The starting design is a 64-residue minibinder that rests its second helix, its third helix and the loop between them against an HNH endonuclease.

Target sequence: MTFEQSFKKAFKDTRKTGVTAKMQVWECCRGCINKEKLGMNSDSDPYVYTYAGQGSRLRFDGDSVVYADGRSPVPHIYVYHGNGGGEKFAEVAKSLGLDVEWDGSQWSAIVVKVPNERMSNLR

Starting binder: GKKEKIRKILSKNLSPSELVVFEEVFKNYVDEYGEDDPQLDVENTAEDIRKAFVHELIFRKLNQ

Every structure and outcome here is computed, and none has been checked by experiment.

On binder helix 2, E24 and D31 form salt bridges with the target's R59 and K8, respectively. In the loop, E32, Y33, D37 and Q39 gather around target R15. On helix 3, D48, K51, A52 and H55 lie against target W26, while E56 pairs with target R57, R59 and R71.

Each round makes one swap in the current lead, the best binder so far, and is judged against it.

## Round 1: A52

Is A52→R a help, a hindrance, or neither for predicted binding? A serious hindrance. This helix 3 alanine nestles against target W26 and R57, and with arginine the binder can no longer be placed reliably. A long, positive side chain probably crowds the site and repels R57.

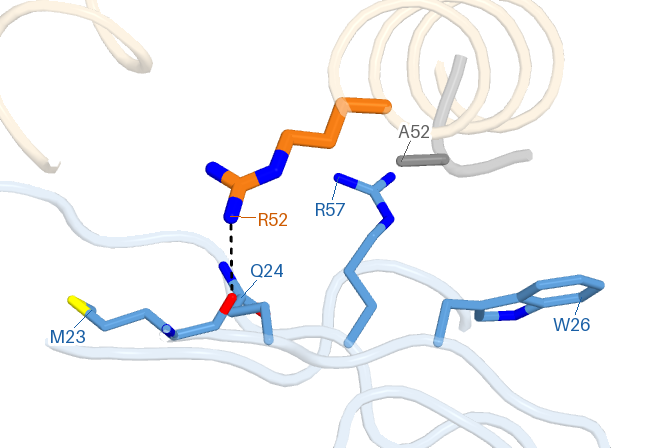
A52→R, with the old side chain in gray, the new one in orange, and target M23, Q24, W26 and R57 in blue. Each close-up shows one of several predicted models, with close polar atoms joined by dashes; a bond that most other predictions lack is treated as absent in the text.

## Round 2: Y33

Does Y33→E weaken predicted binding? Yes, it does. The loop tyrosine leans on target R15, whereas glutamate pairs with target K12. Binder D31 also loses its bridge to target K8, so the new contacts apparently fail to repay the old.

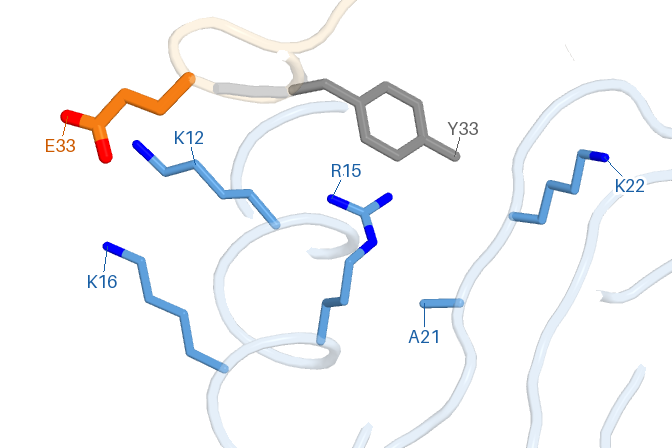
Y33→E beside target K12 and R15.

## Round 3: E32

What's the verdict on E32→I? Neutral, with computed binding about the same. Isoleucine keeps this loop position against target K8 and M23, and a backbone hydrogen bond to target R15 replaces the salt bridge. The charge seems dispensable here.

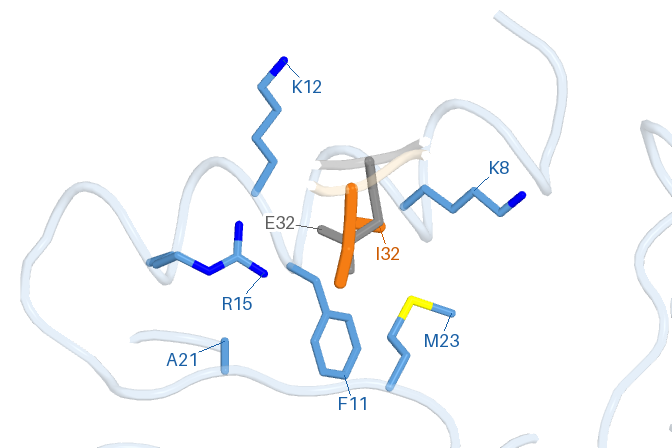
E32→I among target K8, R15 and M23.

## Round 4: E24

Would you call E24→W a help, a hindrance, or neither? A hindrance, by prediction. Tryptophan cannot make the salt bridge from helix 2 to target R59, and no dependable pose emerges. Either the lost charge or the added bulk could be responsible.

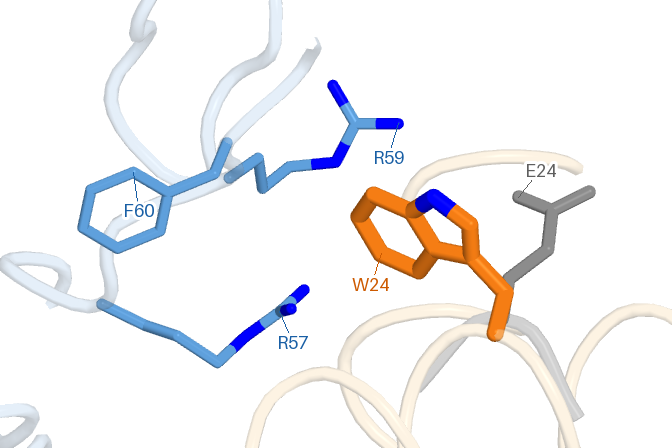
E24→W near target R57, R59 and F60.

## Round 5: D48

Does D48→A weaken modelled binding? It does. From helix 3, aspartate pairs with target K37, touches target W26 and hydrogen-bonds to its backbone. Alanine's methyl group can form neither polar link, which may be why the binder's placement becomes uncertain.

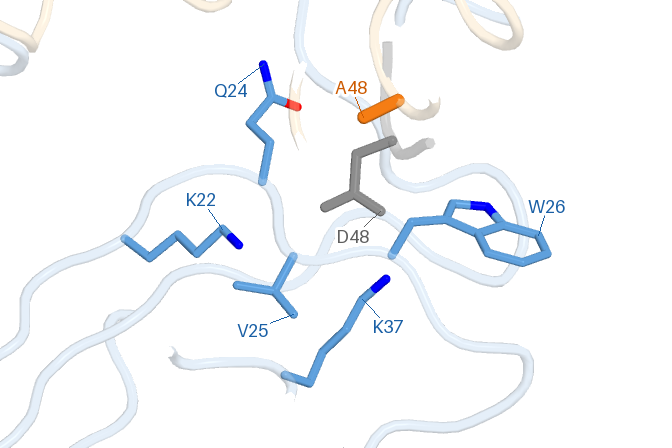
D48→A with target W26 and K37.

## Round 6: T45

And the verdict on T45→Y? Neutral: predicted binding hardly moves. Threonine on helix 3 only grazes target K22. Tyrosine lies against that lysine and hydrogen-bonds to the backbone of target M23, yet the extra contact brings no clear gain.

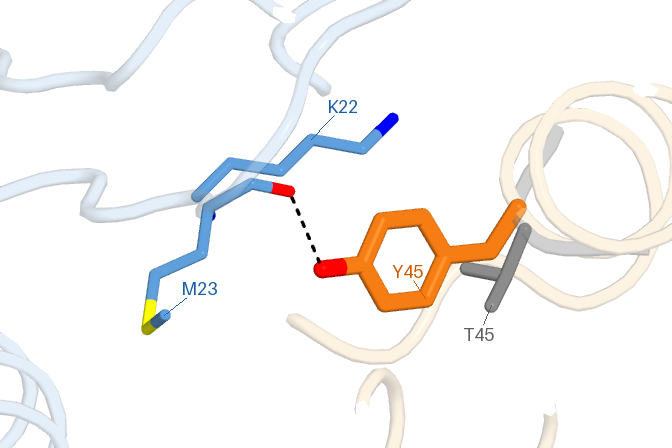
T45→Y beside target K22 and M23.

## Round 7: Q39

Is Q39→W expected to help, hinder, or do neither? Neither, really. The loop glutamine hydrogen-bonds to target R15 and to the backbone of V19 and A21. Tryptophan gives up those bonds but spreads across target R15, G18, V19 and T20, and its broad ring plausibly makes up the difference.

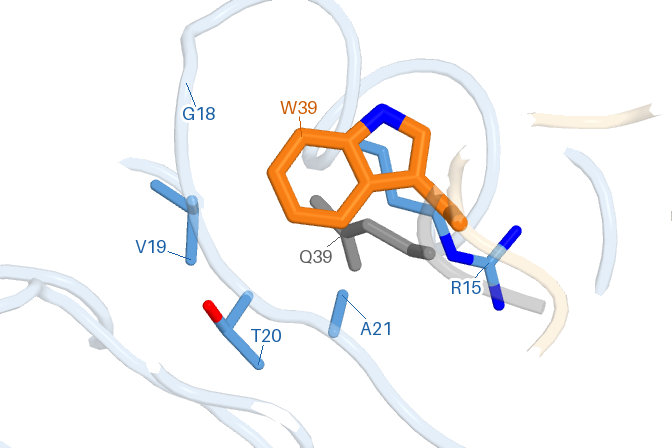
Q39→W with target R15, G18, V19 and T20.

## Round 8: Q39

Does Q39→L weaken predicted binding? Yes, and the model finds no convincing way to seat the binder. Leucine has neither glutamine's hydrogen-bonding amide nor tryptophan's wide face, so it probably loses the polar links around target R15 without compensation.

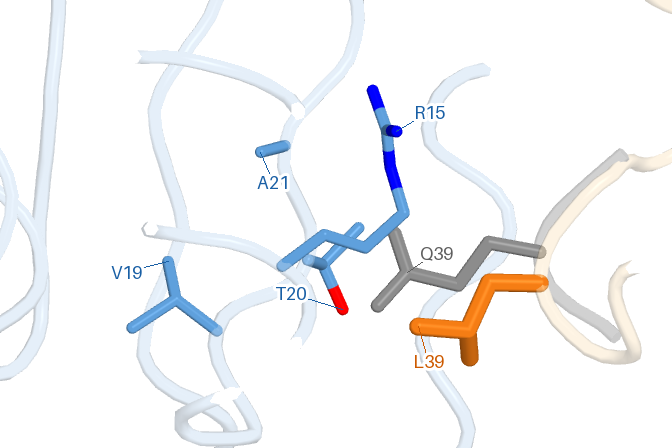
Q39→L near target R15, V19 and A21.

## Round 9: T45

What's the verdict on T45→E? Very unfavourable, with much weaker computed binding. Threonine's light touch on target K22 gives way to a complex too uncertain to read. An acid near a lysine looks attractive on paper, and the contacts do not explain the loss.

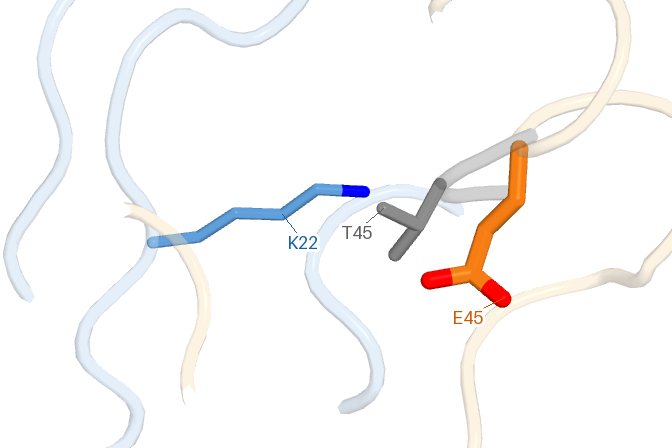
T45→E beside target K22.

## Round 10: D48

How would you rate D48→Y: help, hindrance, or neither? A major hindrance to predicted binding. Tyrosine cannot replace the salt bridge to target K37, and the binder has no trustworthy pose. Since small and large replacements both suffer, aspartate's charge likely matters, with bulk perhaps adding a further cost.

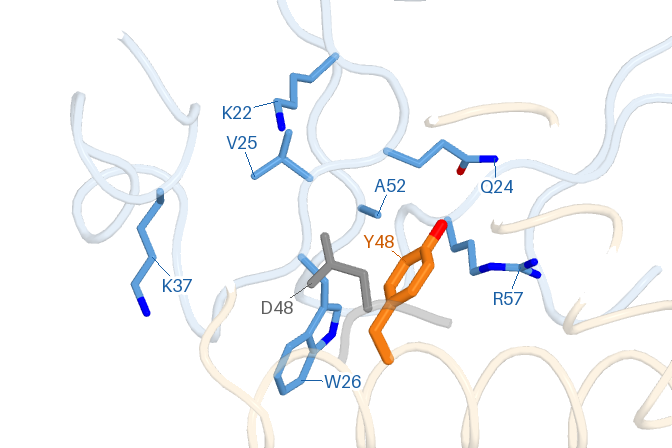
D48→Y among target K22, W26, K37 and R57.

## Round 11: A52

Does A52→E weaken binding in the model? Yes. Glutamate gains a salt bridge to target R57 but loses alanine's contact with target W26, and binder D48 lets go of W26 too. A close fit seems to count for more here than a matching charge.

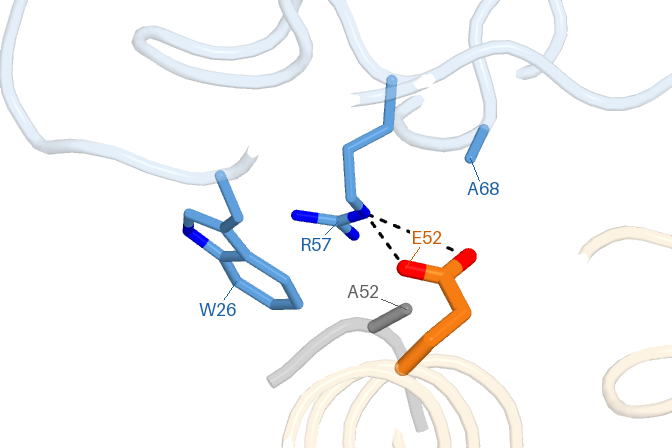
A52→E with target W26, R57 and A68.

## Round 12: N28

What's your verdict on N28→D? Favourable: predicted binding improves. Asparagine on helix 2 hydrogen-bonds to the backbone of target L58. Aspartate instead bridges to target K8 and R59, while binder K27 pairs with target E4. These attractions apparently outweigh having aspartate near that same acidic E4. This variant replaces the starting design as the current lead.

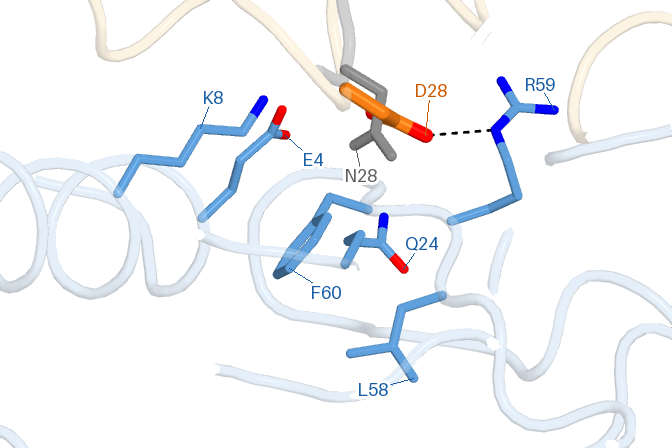
N28→D among target E4, K8, L58 and R59.

## Round 13: Q39

Is Q39→M a help, a hindrance, or neither? A hindrance to computed binding. Methionine rests on target R15, G18 and V19 but makes none of glutamine's hydrogen bonds. As with leucine, a nonpolar side chain smaller than tryptophan seems to offer too little in exchange.

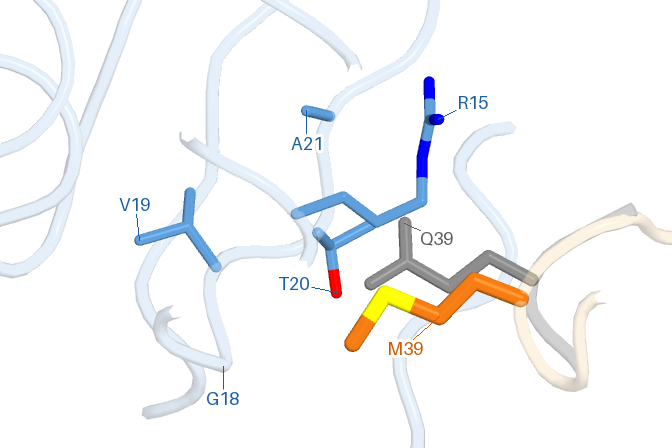
Q39→M near target R15, G18 and V19.

## Round 14: E32

Does E32→S weaken predicted binding? No, it strengthens it. Serine stays against target K8, leaves target M23, and trades the salt bridge to target R15 for side-chain and backbone hydrogen bonds. Isoleucine makes the backbone bond without benefit, so the small hydroxyl may be what helps. The gain comes even though binder D37 loses its bridge to R15 and binder D48 releases target W26. The current lead now carries N28→D + E32→S.

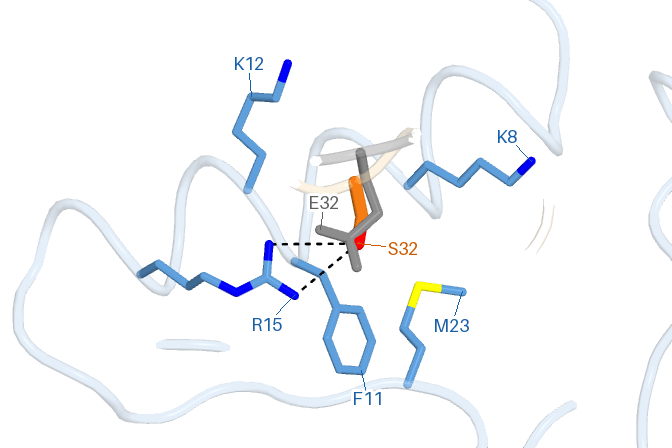
E32→S among target K8, R15 and M23.

## Round 15: K27

What's the verdict on K27→R? Favourable, with better modelled binding. This helix 2 position keeps its backbone hydrogen bond to target K8 and loses its salt bridge to target E4. Its positive charge no longer sits close to K8, and that relief may explain the gain. The swap joins the current lead.

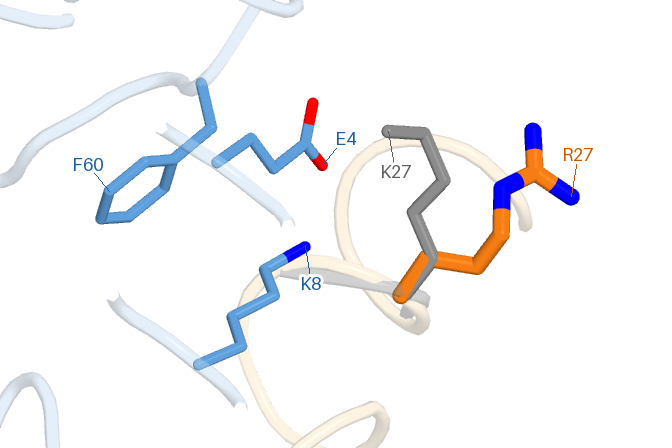
K27→R with target E4, K8 and F60.

## Round 16: G34

Does G34→D help, hinder, or do neither? It hinders predicted binding badly. The loop glycine merely brushes target K12. Aspartate pairs with target R15, but the whole binder shifts, breaking the links from binder E24 to target R59 and from binder R27 to target K8. Glycine may permit a loop shape that aspartate disfavours.

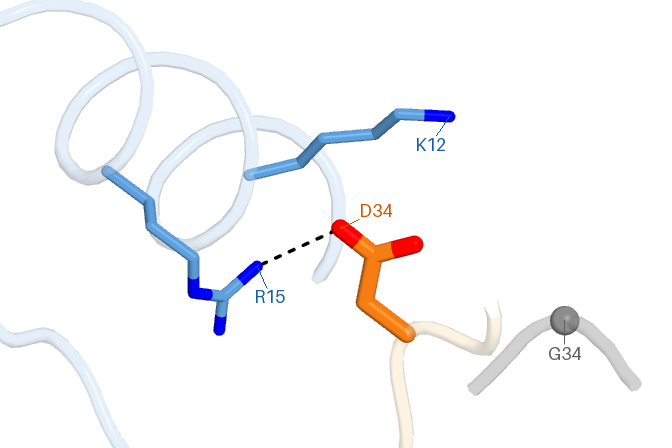
G34→D near target K12 and R15, with the old binder laid onto the new pose.

## Round 17: A52

Does A52→S weaken computed binding? Yes, it does. Serine still touches target R57 but loses target W26, and binder D28 loses its bridge to target R59. Even a small polar group appears to suit this spot less than a plain methyl.

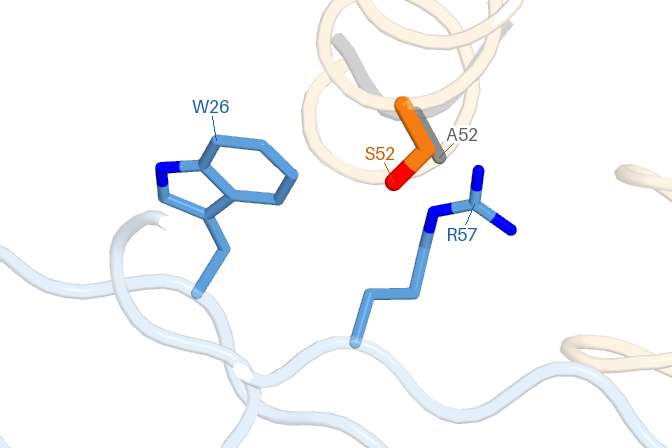
A52→S beside target W26 and R57.

## Round 18: E4

What's the verdict on E4→Q, in the binder's first helix? Neutral. Predicted binding is essentially unchanged, which makes sense because neither side chain keeps any lasting contact with the target.

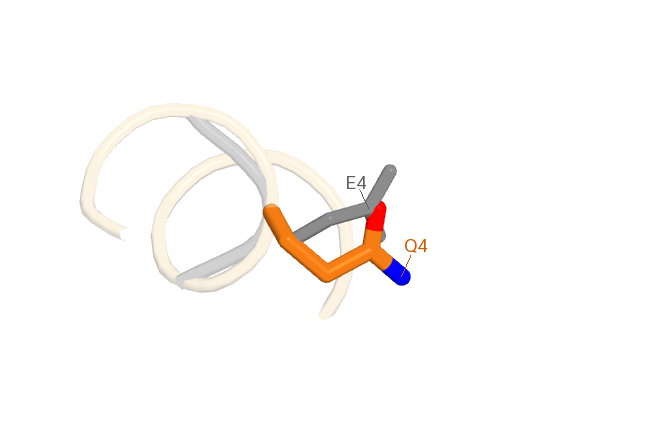
The binder's E4→Q, with no target residue close enough to be drawn.

## Round 19: D37

Is D37→Y a help, a hindrance, or neither? A large hindrance, by prediction. In the current lead this loop aspartate scarcely reaches target R15, whereas tyrosine presses on target R15 and K22. Meanwhile, binder E24 and D28 lose their respective bridges to target R59 and K8, so the local packing seems to come at the expense of helix 2.

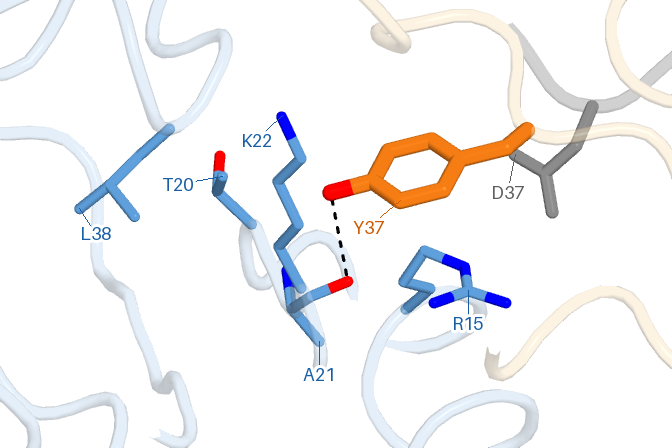
D37→Y with target R15 and K22.

## What the target asks of a binder

The best design carries K27→R + N28→D + E32→S. Its predicted binding is far better than the starting design's, and its interface is modelled with confidence.

Final binder: GKKEKIRKILSKNLSPSELVVFEEVFRDYVDSYGEDDPQLDVENTAEDIRKAFVHELIFRKLNQ

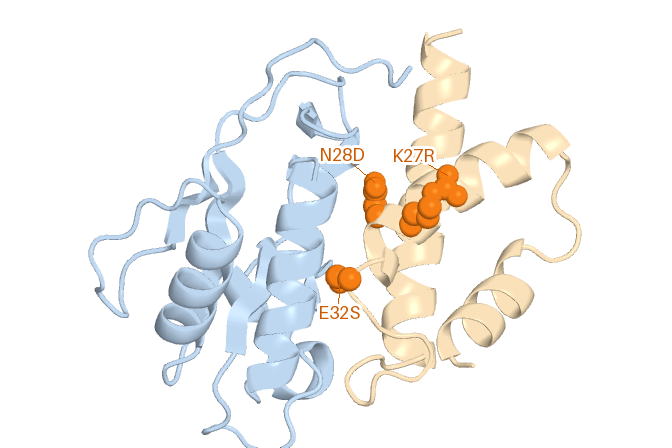
The whole final complex, with the target in pale blue, the binder in pale orange and the side chains that differ from the start as orange spheres.

This face of the target is rich in lysine and arginine, and the predictions favour acids at particular places along it: binder E24 against target R59, D28 between target K8 and R59, and D48 against target K37. Binder D31 and E56 also keep their salt bridges, though no swap tests them. At position 27, arginine is preferred to lysine.

Around target R15, the predictions favour hydrogen bonding from the loop, with a small serine at 32, tyrosine at 33 and glutamine at 39, where tryptophan is the only tested substitute that holds level. Against target W26, they favour a small, nonpolar alanine at 52, flanked by the untested K51 and H55.

By these predictions, the things to avoid are larger or polar side chains at 52, loss of the acids at 24 and 48, leucine or methionine at 39, tyrosine at 37, and new acids at 33, 34 or 45. Even on so positive a surface, an added salt bridge is expected to help only when the rest of the interface stays well seated.